# Swaps in a minibinder against a Flavobacterium DUF11 domain-containing protein

Target sequence: MITGVSFAQSGSCNATLIVENNGNVRSTPVDGTYYSLILTNNGASTDTFLLSAKNSNSSCANTDGSPTGTNVSLTTNFINSEKSPISEMTLSPGQSVNFYLHITVPTGTPADKWSCNRIMATSKNCTNYSTDTVLHTYVINPVND

Starting binder: QISFYNIDLSDPEDLEIYKRLYKKAKKKLAGSKFSPYLYEKLLYDYIENRFIRYYFEGDEDLLQ

A model of the two together, with the target as the first chain:
Amino acid sequence: MITGVSFAQSGSCNATLIVENNGNVRSTPVDGTYYSLILTNNGASTDTFLLSAKNSNSSCANTDGSPTGTNVSLTTNFINSEKSPISEMTLSPGQSVNFYLHITVPTGTPADKWSCNRIMATSKNCTNYSTDTVLHTYVINPVND
Amino acid sequence: QISFYNIDLSDPEDLEIYKRLYKKAKKKLAGSKFSPYLYEKLLYDYIENRFIRYYFEGDEDLLQ
Repeated sequence: MITGVSFAQSGSCNATLIVENNGNVRSTPVDGTYYSLILTNNGASTDTFLLSAKNSNSSCANTDGSPTGTNVSLTTNFINSEKSPISEMTLSPGQSVNFYLHITVPTGTPADKWSCNRIMATSKNCTNYSTDTVLHTYVINPVND
Repeated sequence: QISFYNIDLSDPEDLEIYKRLYKKAKKKLAGSKFSPYLYEKLLYDYIENRFIRYYFEGDEDLLQ
């Protein structure tokens, strides 16, 4: 007796979000920095991805040895290669798009601290499908200048 | 490589900017208690930050 039910879940949805050159760990002065991101649609259909960035209160995975202490919250804004603000991108099958996350440091943010940001691209085509990457940003102590 | 901040260290001008920014980075990170690996990574990221911001913002002081 053969029993079983198979569901084709998210079979056409497959995407990858990375930081260019694995640059997930950066420093920033109080006047900010940028991350270069690449989103690839590995799926079989054109899809639109909603972009989001969230500050994390939990420890980052720190394979580079950076501290996991108390995180600060930084301001984020996505921009495209033409320097315009974006909140979503539509990609054809196999298409890769380079875009950027602008990080700025809110006034009064403690220096010599780290932030942890989860960056997500959420598919409009597939229910509950997203791809993500995690950024770990050091806020440089201004008194050293 | 972030394509919008193409640093060419075989270009003498880019090399001098890089060396100047490296000295600044060492001063900014002085006294830090990072591992040697992380310290080195943060030095290079400071320099890249200045080139990236120059590309987006156009402020020549970022490369001084």

All structures and binding changes here come from a model's predictions for each mutant, not from measurements.

## K27R and R53K

Problem: Binder K27, in helix 1, grazes target N144. R53, in helix 2, lies against target Y34 and forms a salt bridge with D31. What follows when they become arginine and lysine, respectively?

Solution: The mutant outperforms the start in silico and becomes the parent sequence, the best design so far and the base for further swaps. R27 still only grazes N144. K53 keeps arginine's contacts and adds hydrogen bonds to the target backbone at D31 and G32, while binder R50 also pairs with D31. Lysine may fit this acidic loop better, though neither swap is tested alone.

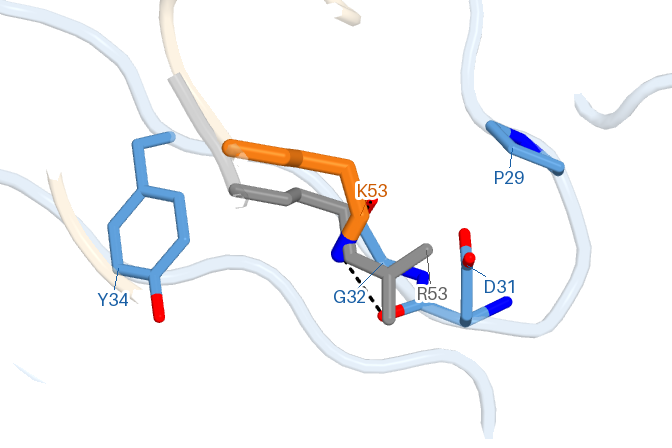
R53K near target D31, G32 and Y34, with the old side chain gray, the new one orange and target residues blue. Each close-up shows one of several predicted models, with close polar atoms joined by dashes; some don't hold up in repeat predictions, and the text doesn't count them.

## S32M and D45H

Problem: Binder loop residue S32 hydrogen-bonds to target Y138. D45, in helix 2, pairs with target R26 and hydrogen-bonds to S27. How do methionine and histidine compare?

Solution: Both are predicted to be tolerated, and the parent sequence stays. M32 rests on Y138 and H45 on target G23 and R26. New packing may offset the lost polar bonds.

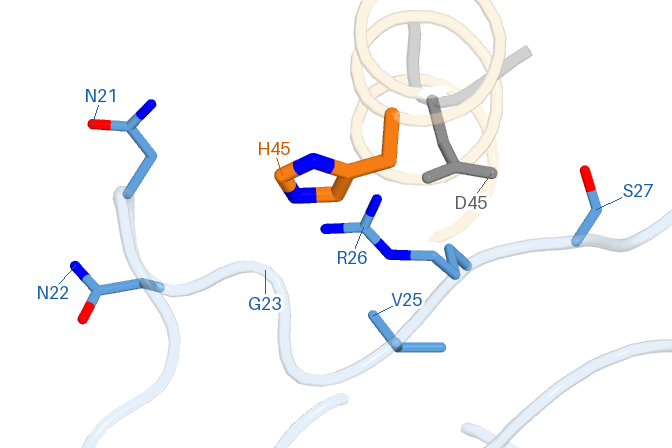
D45H near target G23, R26 and S27.

## Y5R and E57V

Problem: Binder loop residue Y5 leans on target E20, and E57, in helix 2, hydrogen-bonds to target Y34. What do arginine and valine do here?

Solution: The model finds this mutant less likely to bind and cannot place it reliably. Valine's side chain cannot hydrogen-bond, but without a trustworthy structure the cause stays open.

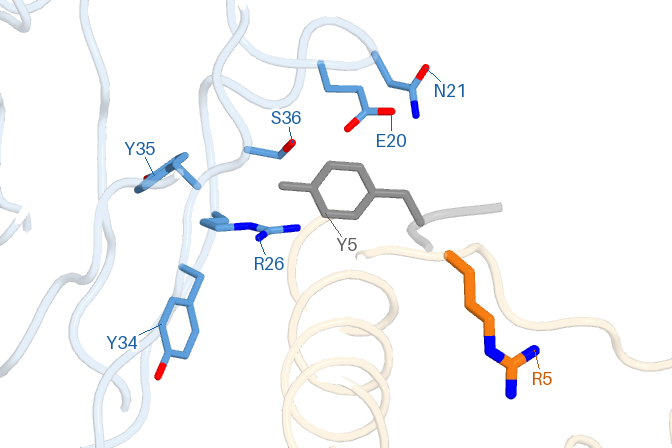
Y5R near target E20, N21 and R26.

## Y5K and K53Y

Problem: Binder Y5 touches target E20, while K53 holds the target's D31 loop through a salt bridge and backbone hydrogen bonds. What happens when tyrosine and lysine trade places?

Solution: The exchange is predicted to diminish binding. K5 merely brushes target N21. Y53 gains a hydrogen bond to target H102 but loses the salt bridge and the bond to G32. The missing charge could matter, as could the ring at position 5, absent from this mutant and the previous one.

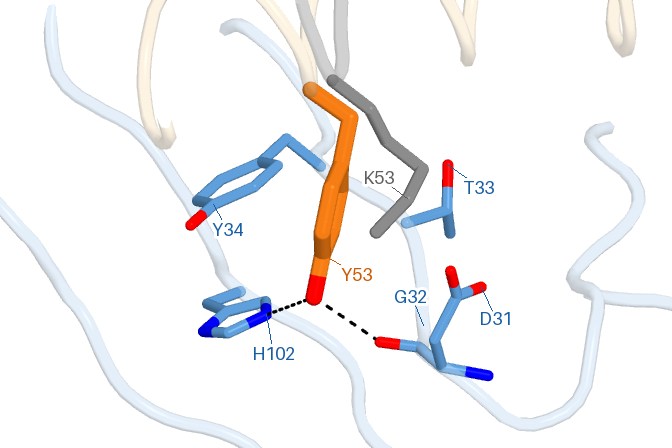
K53Y near target D31, G32, Y34 and H102.

## I2Y and D45S

Problem: Binder I2, in the opening loop, has no lasting target contact in the parent sequence. D45 engages target R26 and S27. How does the design respond to tyrosine and serine?

Solution: The swaps are predicted to boost binding, giving a new parent sequence. Y2 finds no stable partner. S45 gives up the salt bridge but keeps the hydrogen bonds to S27, which now also bonds to the backbone of binder L42 and Y46. A smaller side chain may let helix 2 settle closer to this target strand.

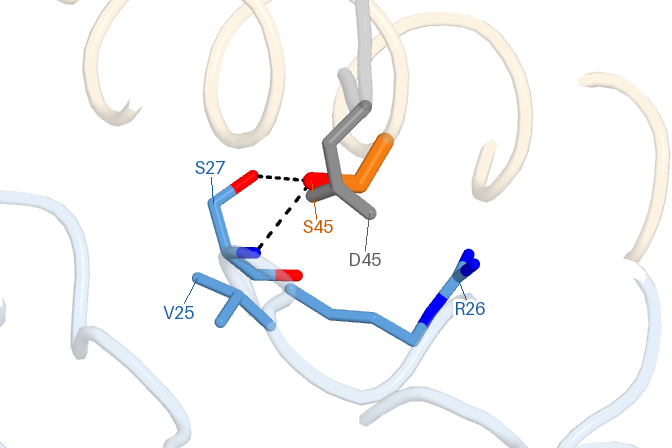
D45S near target V25, R26 and S27.

## A30Q and L38R

Problem: Binder loop residue A30 skims target N144. L38, in helix 2, nestles against target G65, S66 and W114. What is the effect of glutamine and arginine?

Solution: This pair underperforms in silico. Q30 stays peripheral, while R38 turns to target V25 and T63, hydrogen-bonding to the latter. That bond probably does not repay the lost hydrophobic contact with W114.

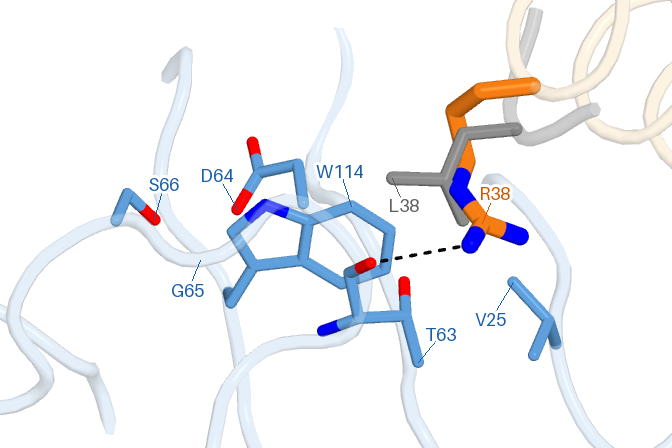
L38R near target V25, T63, S66 and W114.

## L42E and E48D

Problem: In helix 2, binder L42 sits among target R26, S27, W114 and Y138, and E48 forms a salt bridge with R26. How do glutamate and aspartate fare?

Solution: They are predicted to be severely damaging. The binder shifts, and E42 retains only S27 and Y138. Since D48 preserves the salt bridge, the likelier cause is a charge placed against the target's aromatic patch.

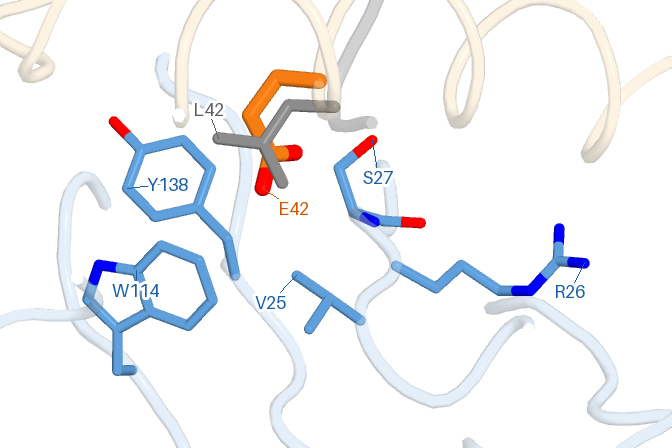
L42E near target S27, W114 and Y138.

## L29V and F34H

Problem: Binder L29, in helix 1, lightly touches target Y138. F34, in the following loop, lies on target W114 and Y138. What changes with valine and histidine?

Solution: Predicted binding holds level, so the parent sequence remains. V29 has no consistent contact, and H34 keeps Y138 but not W114. A flat ring on Y138 may be enough here.

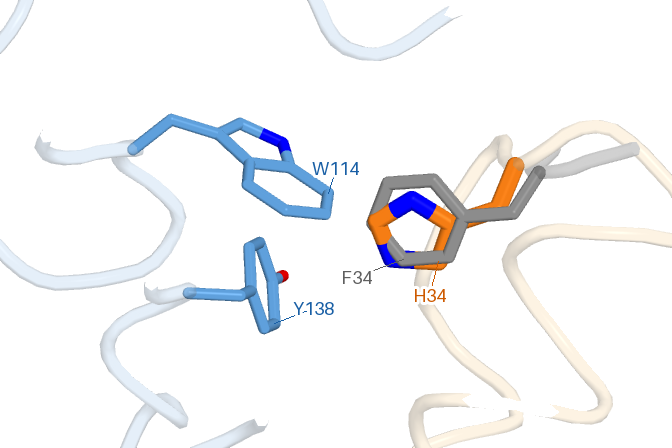
F34H near target W114 and Y138.

## E48Y and E57T

Problem: Binder E48 pairs with target R26, and E57 rests against target Y34 and hydrogen-bonds to it. What comes of replacing these acids with tyrosine and threonine?

Solution: By the model, the mutant is less likely to bind. Y48 hardly reaches R26, and T57 loses Y34. Either loss could contribute, since both remove polar links from helix 2.

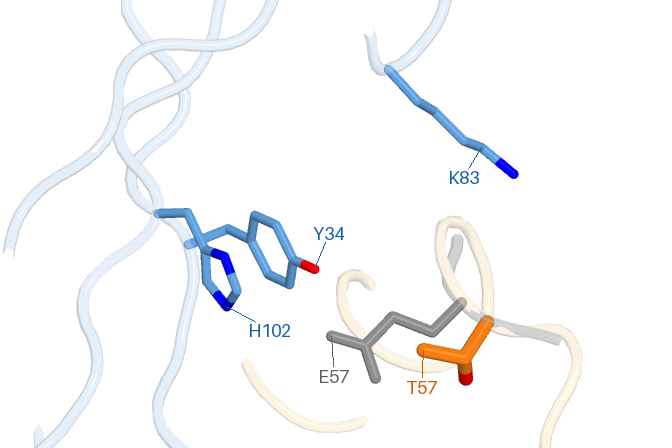
E57T near target Y34, K83 and H102.

## S3L and E57P

Problem: Binder loop residue S3 hydrogen-bonds to target E20, as E57 does to target Y34. Where do leucine and proline leave the design?

Solution: It matches the parent sequence in silico without replacing it. The binder repositions, bringing L3 against target I79, K83 and Y100, while P57 makes no lasting contact. Leucine's packing may compensate, so E57's bond appears dispensable in this pose.

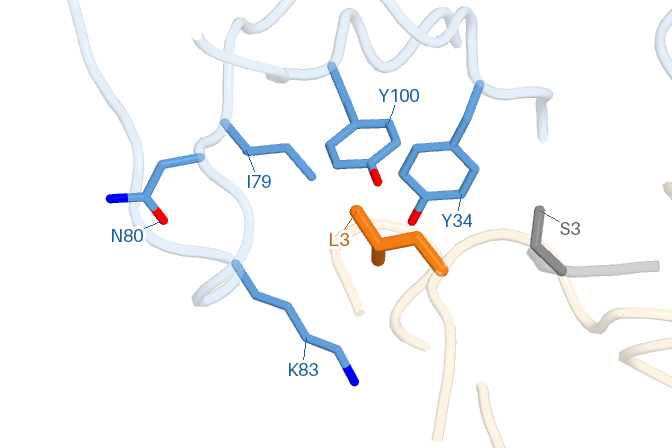
S3L near target I79, K83 and Y100, with the old binder overlaid on the new pose.

## F4Y and L42K

Problem: Binder loop residue F4 contacts target S36 and Y100, while L42 covers target W114 and Y138. What do tyrosine and lysine bring?

Solution: Predicted binding falls sharply, and no dependable complex emerges. As with glutamate, a charge at position 42 plausibly clashes with the aromatic surface, though F4Y may share the blame.

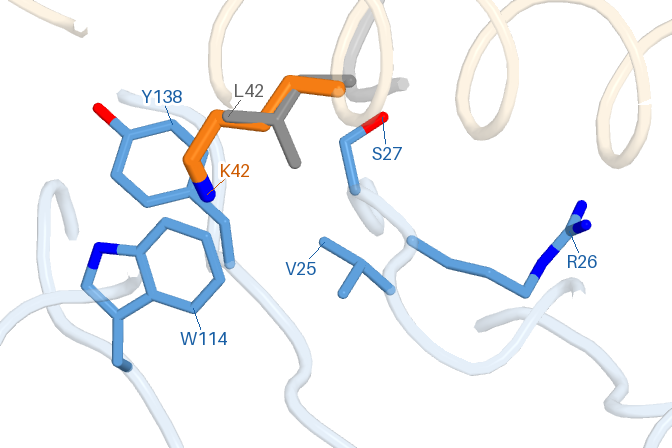
L42K near target S27, W114 and Y138, with the mutant overlaid on the parent's pose.

## Q1E and Y46F

Problem: The binder's terminal Q1 brushes target N21. Y46, in helix 2, leans on target I140, and its backbone bonds to S27. How do glutamate and phenylalanine affect the interface?

Solution: The model sees little difference, and the parent sequence is retained. E1 has no regular partner. F46 keeps both of tyrosine's interactions, suggesting the hydroxyl is unnecessary.

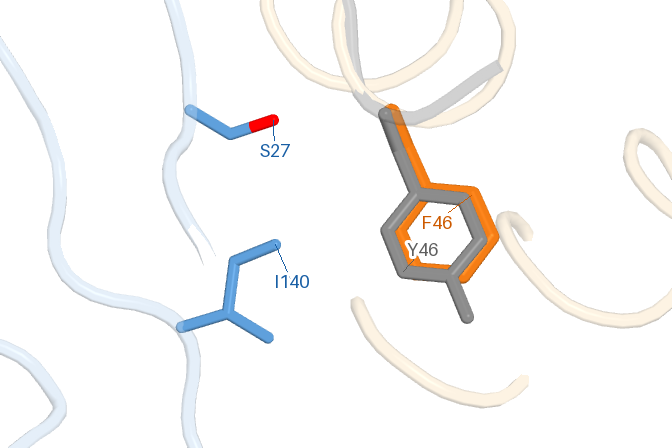
Y46F near target S27 and I140.

## N49F and I52F

Problem: In helix 2, binder N49 hydrogen-bonds to target R26, S27 and T33, and I52 touches target Y34. What if both become phenylalanine?

Solution: The rings are predicted to be tolerated but are not carried forward. F49 spreads over target P29 and D31 through Y34, and F52 reaches Y100 as well as Y34. Broader packing seems to balance the lost hydrogen bonds.

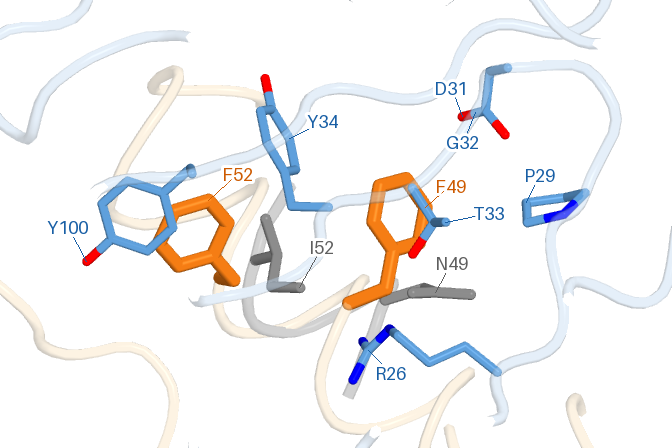
N49F and I52F near target P29, T33, Y34 and Y100.

## L38R and S45D

Problem: Binder L38 contacts target G65, S66 and W114, while S45 hydrogen-bonds to target S27. What results from arginine at 38 with aspartate restored at 45?

Solution: The mutant underperforms badly in silico, and its placement is uncertain. The drop exceeds that of the earlier L38R mutant, perhaps because losing leucine's packing and serine's close fit together unsettles helix 2.

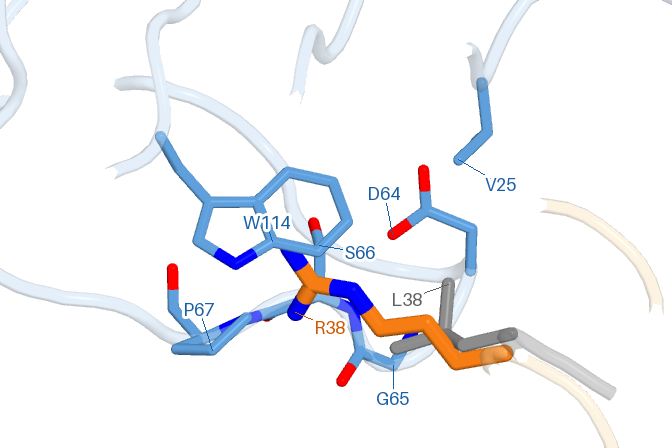
L38R near target G65, S66 and W114, with the mutant overlaid on the parent's pose.

## K28P and L38V

Problem: Binder K28, in helix 1, touches target I140 and makes a backbone hydrogen bond to N144. L38 sits by target G65, S66 and W114. How do proline and valine perform?

Solution: Binding is predicted to be essentially unchanged, leaving the parent sequence in place. P28 meets target I140 and D145, and V38 holds G65 and W114. Unlike arginine, valine preserves the hydrophobic contact, which may be what this position needs.

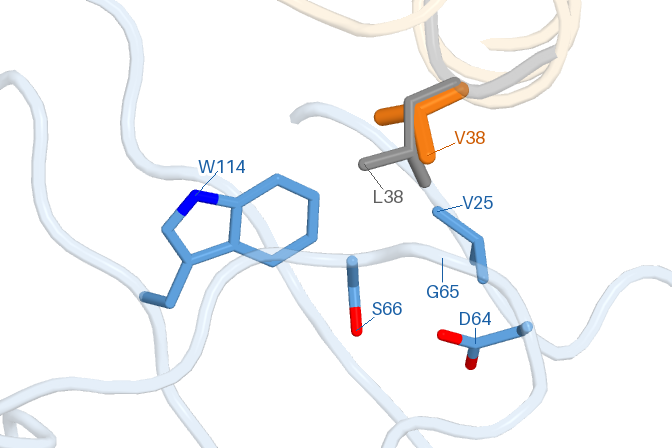
L38V near target G65, S66 and W114.

## S3N and L62Y

Problem: Binder S3 hydrogen-bonds to target E20, and L62, in the binder's tail, has no persistent contact. What is the result with asparagine and tyrosine?

Solution: The pair is predicted to be advantageous and becomes the parent sequence. N3 only skims E20, and Y62 only skims target D31, so their contacts do not explain the gain. Helix 2 adjusts, with binder S45 gaining a backbone bond to target R26 and Y46 meeting target P29, though other bonds are lost.

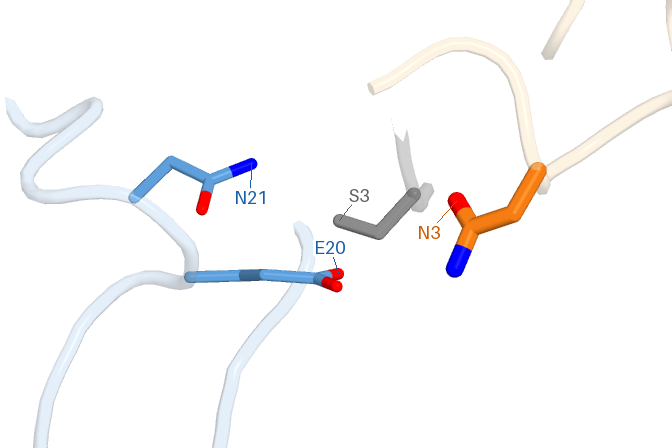
S3N near target E20 and N21.

## F34L and Y46L

Problem: Binder F34 lies on target W114 and Y138, and Y46 on target P29 and I140. What happens when both rings become leucine?

Solution: Predicted binding diminishes. L34 keeps only Y138, while L46 touches target S27 and I140 but leaves P29. Histidine also lost W114 and was tolerated, so ring shape at either position may matter more than that contact.

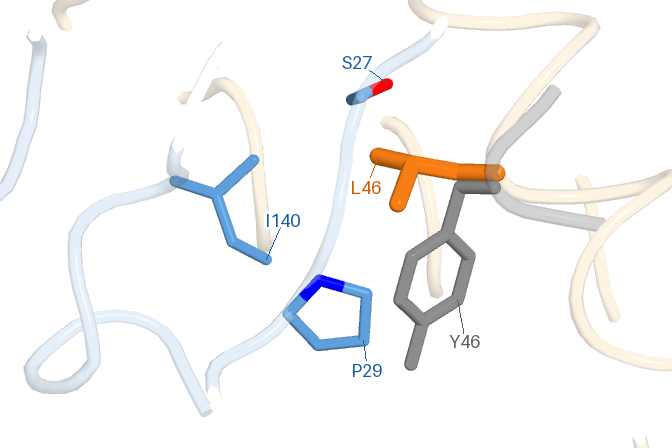
Y46L near target S27, P29 and I140.

## F34M and E48K

Problem: Binder F34 spans target W114 and Y138, and E48 pairs with target R26. How does the model judge methionine and lysine?

Solution: It finds the mutant far less likely to bind. M34 contacts only Y138, and K48 scarcely touches R26. Turning a salt bridge into a meeting of like charges is a plausible cause, possibly compounded by the lost ring.

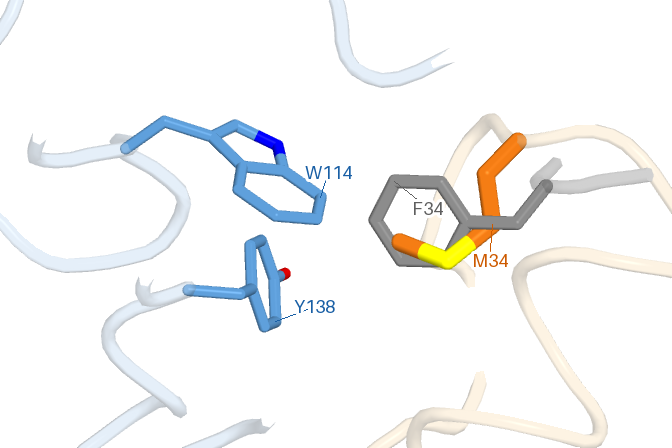
F34M near target W114 and Y138.

## F34Y and L42K

Problem: Binder F34 and L42 both rest on target W114 and Y138. What do tyrosine and lysine make of this shared surface?

Solution: These swaps are predicted to be damaging. The binder moves, leaving its Y34 just grazing target D112 and K42 against target Y138 and I140. Neither reaches W114. A charge at 42 is again the likely culprit, though tyrosine's hydroxyl may contribute.

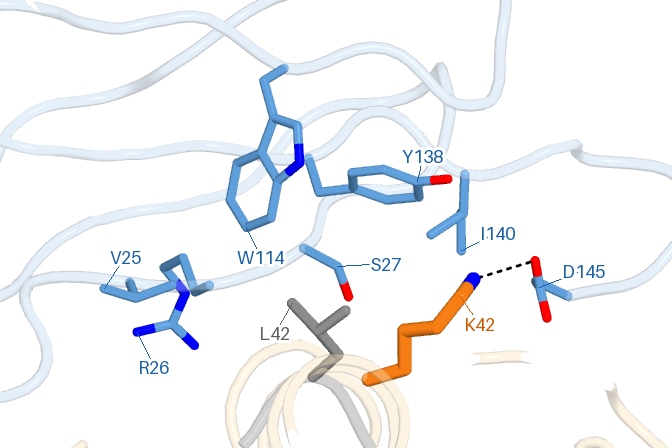
L42K near target W114, Y138 and I140.

## What the predictions favor

The best design carries I2Y, S3N, K27R, D45S, R53K and L62Y. It far outperforms the start in silico, with a confidently modelled interface.

Final binder: QYNFYNIDLSDPEDLEIYKRLYKKAKRKLAGSKFSPYLYEKLLYSYIENRFIKYYFEGDEDYLQ

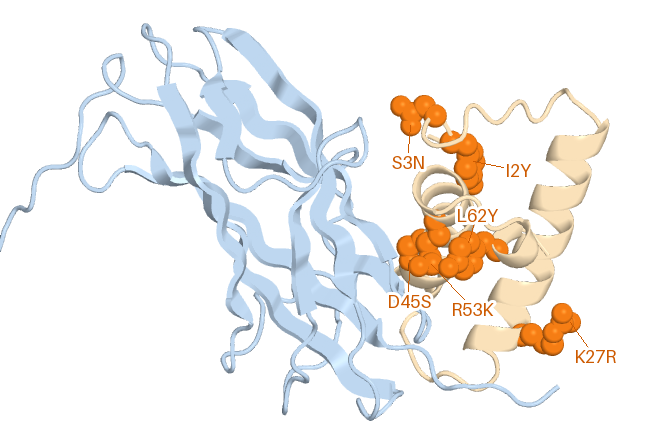
The whole final complex, with the target pale blue, the binder pale orange and side chains that differ from the start as orange spheres.

Helix 2 carries most of the interface. Against target W114 and Y138, the predictions favor leucine at binder position 42, leucine or valine at 38, and phenylalanine or histidine at 34. An aromatic ring at 46 suits target P29 and I140. Binder F56, never swapped, rests on target Y34, I79, K83 and Y100.

The polar contacts appear to suit a small serine at 45 beside target S27, glutamate at 48 opposite target R26, and lysine at 53, along with binder R50, by target D31. Positions 49 and 52 also accept phenylalanine.

Because swaps come in pairs, each preference is an inference. The predictions argue most against charges at 38 or 42 and a positive residue at 48, and more tentatively against removing the rings at 5, 34 and 46.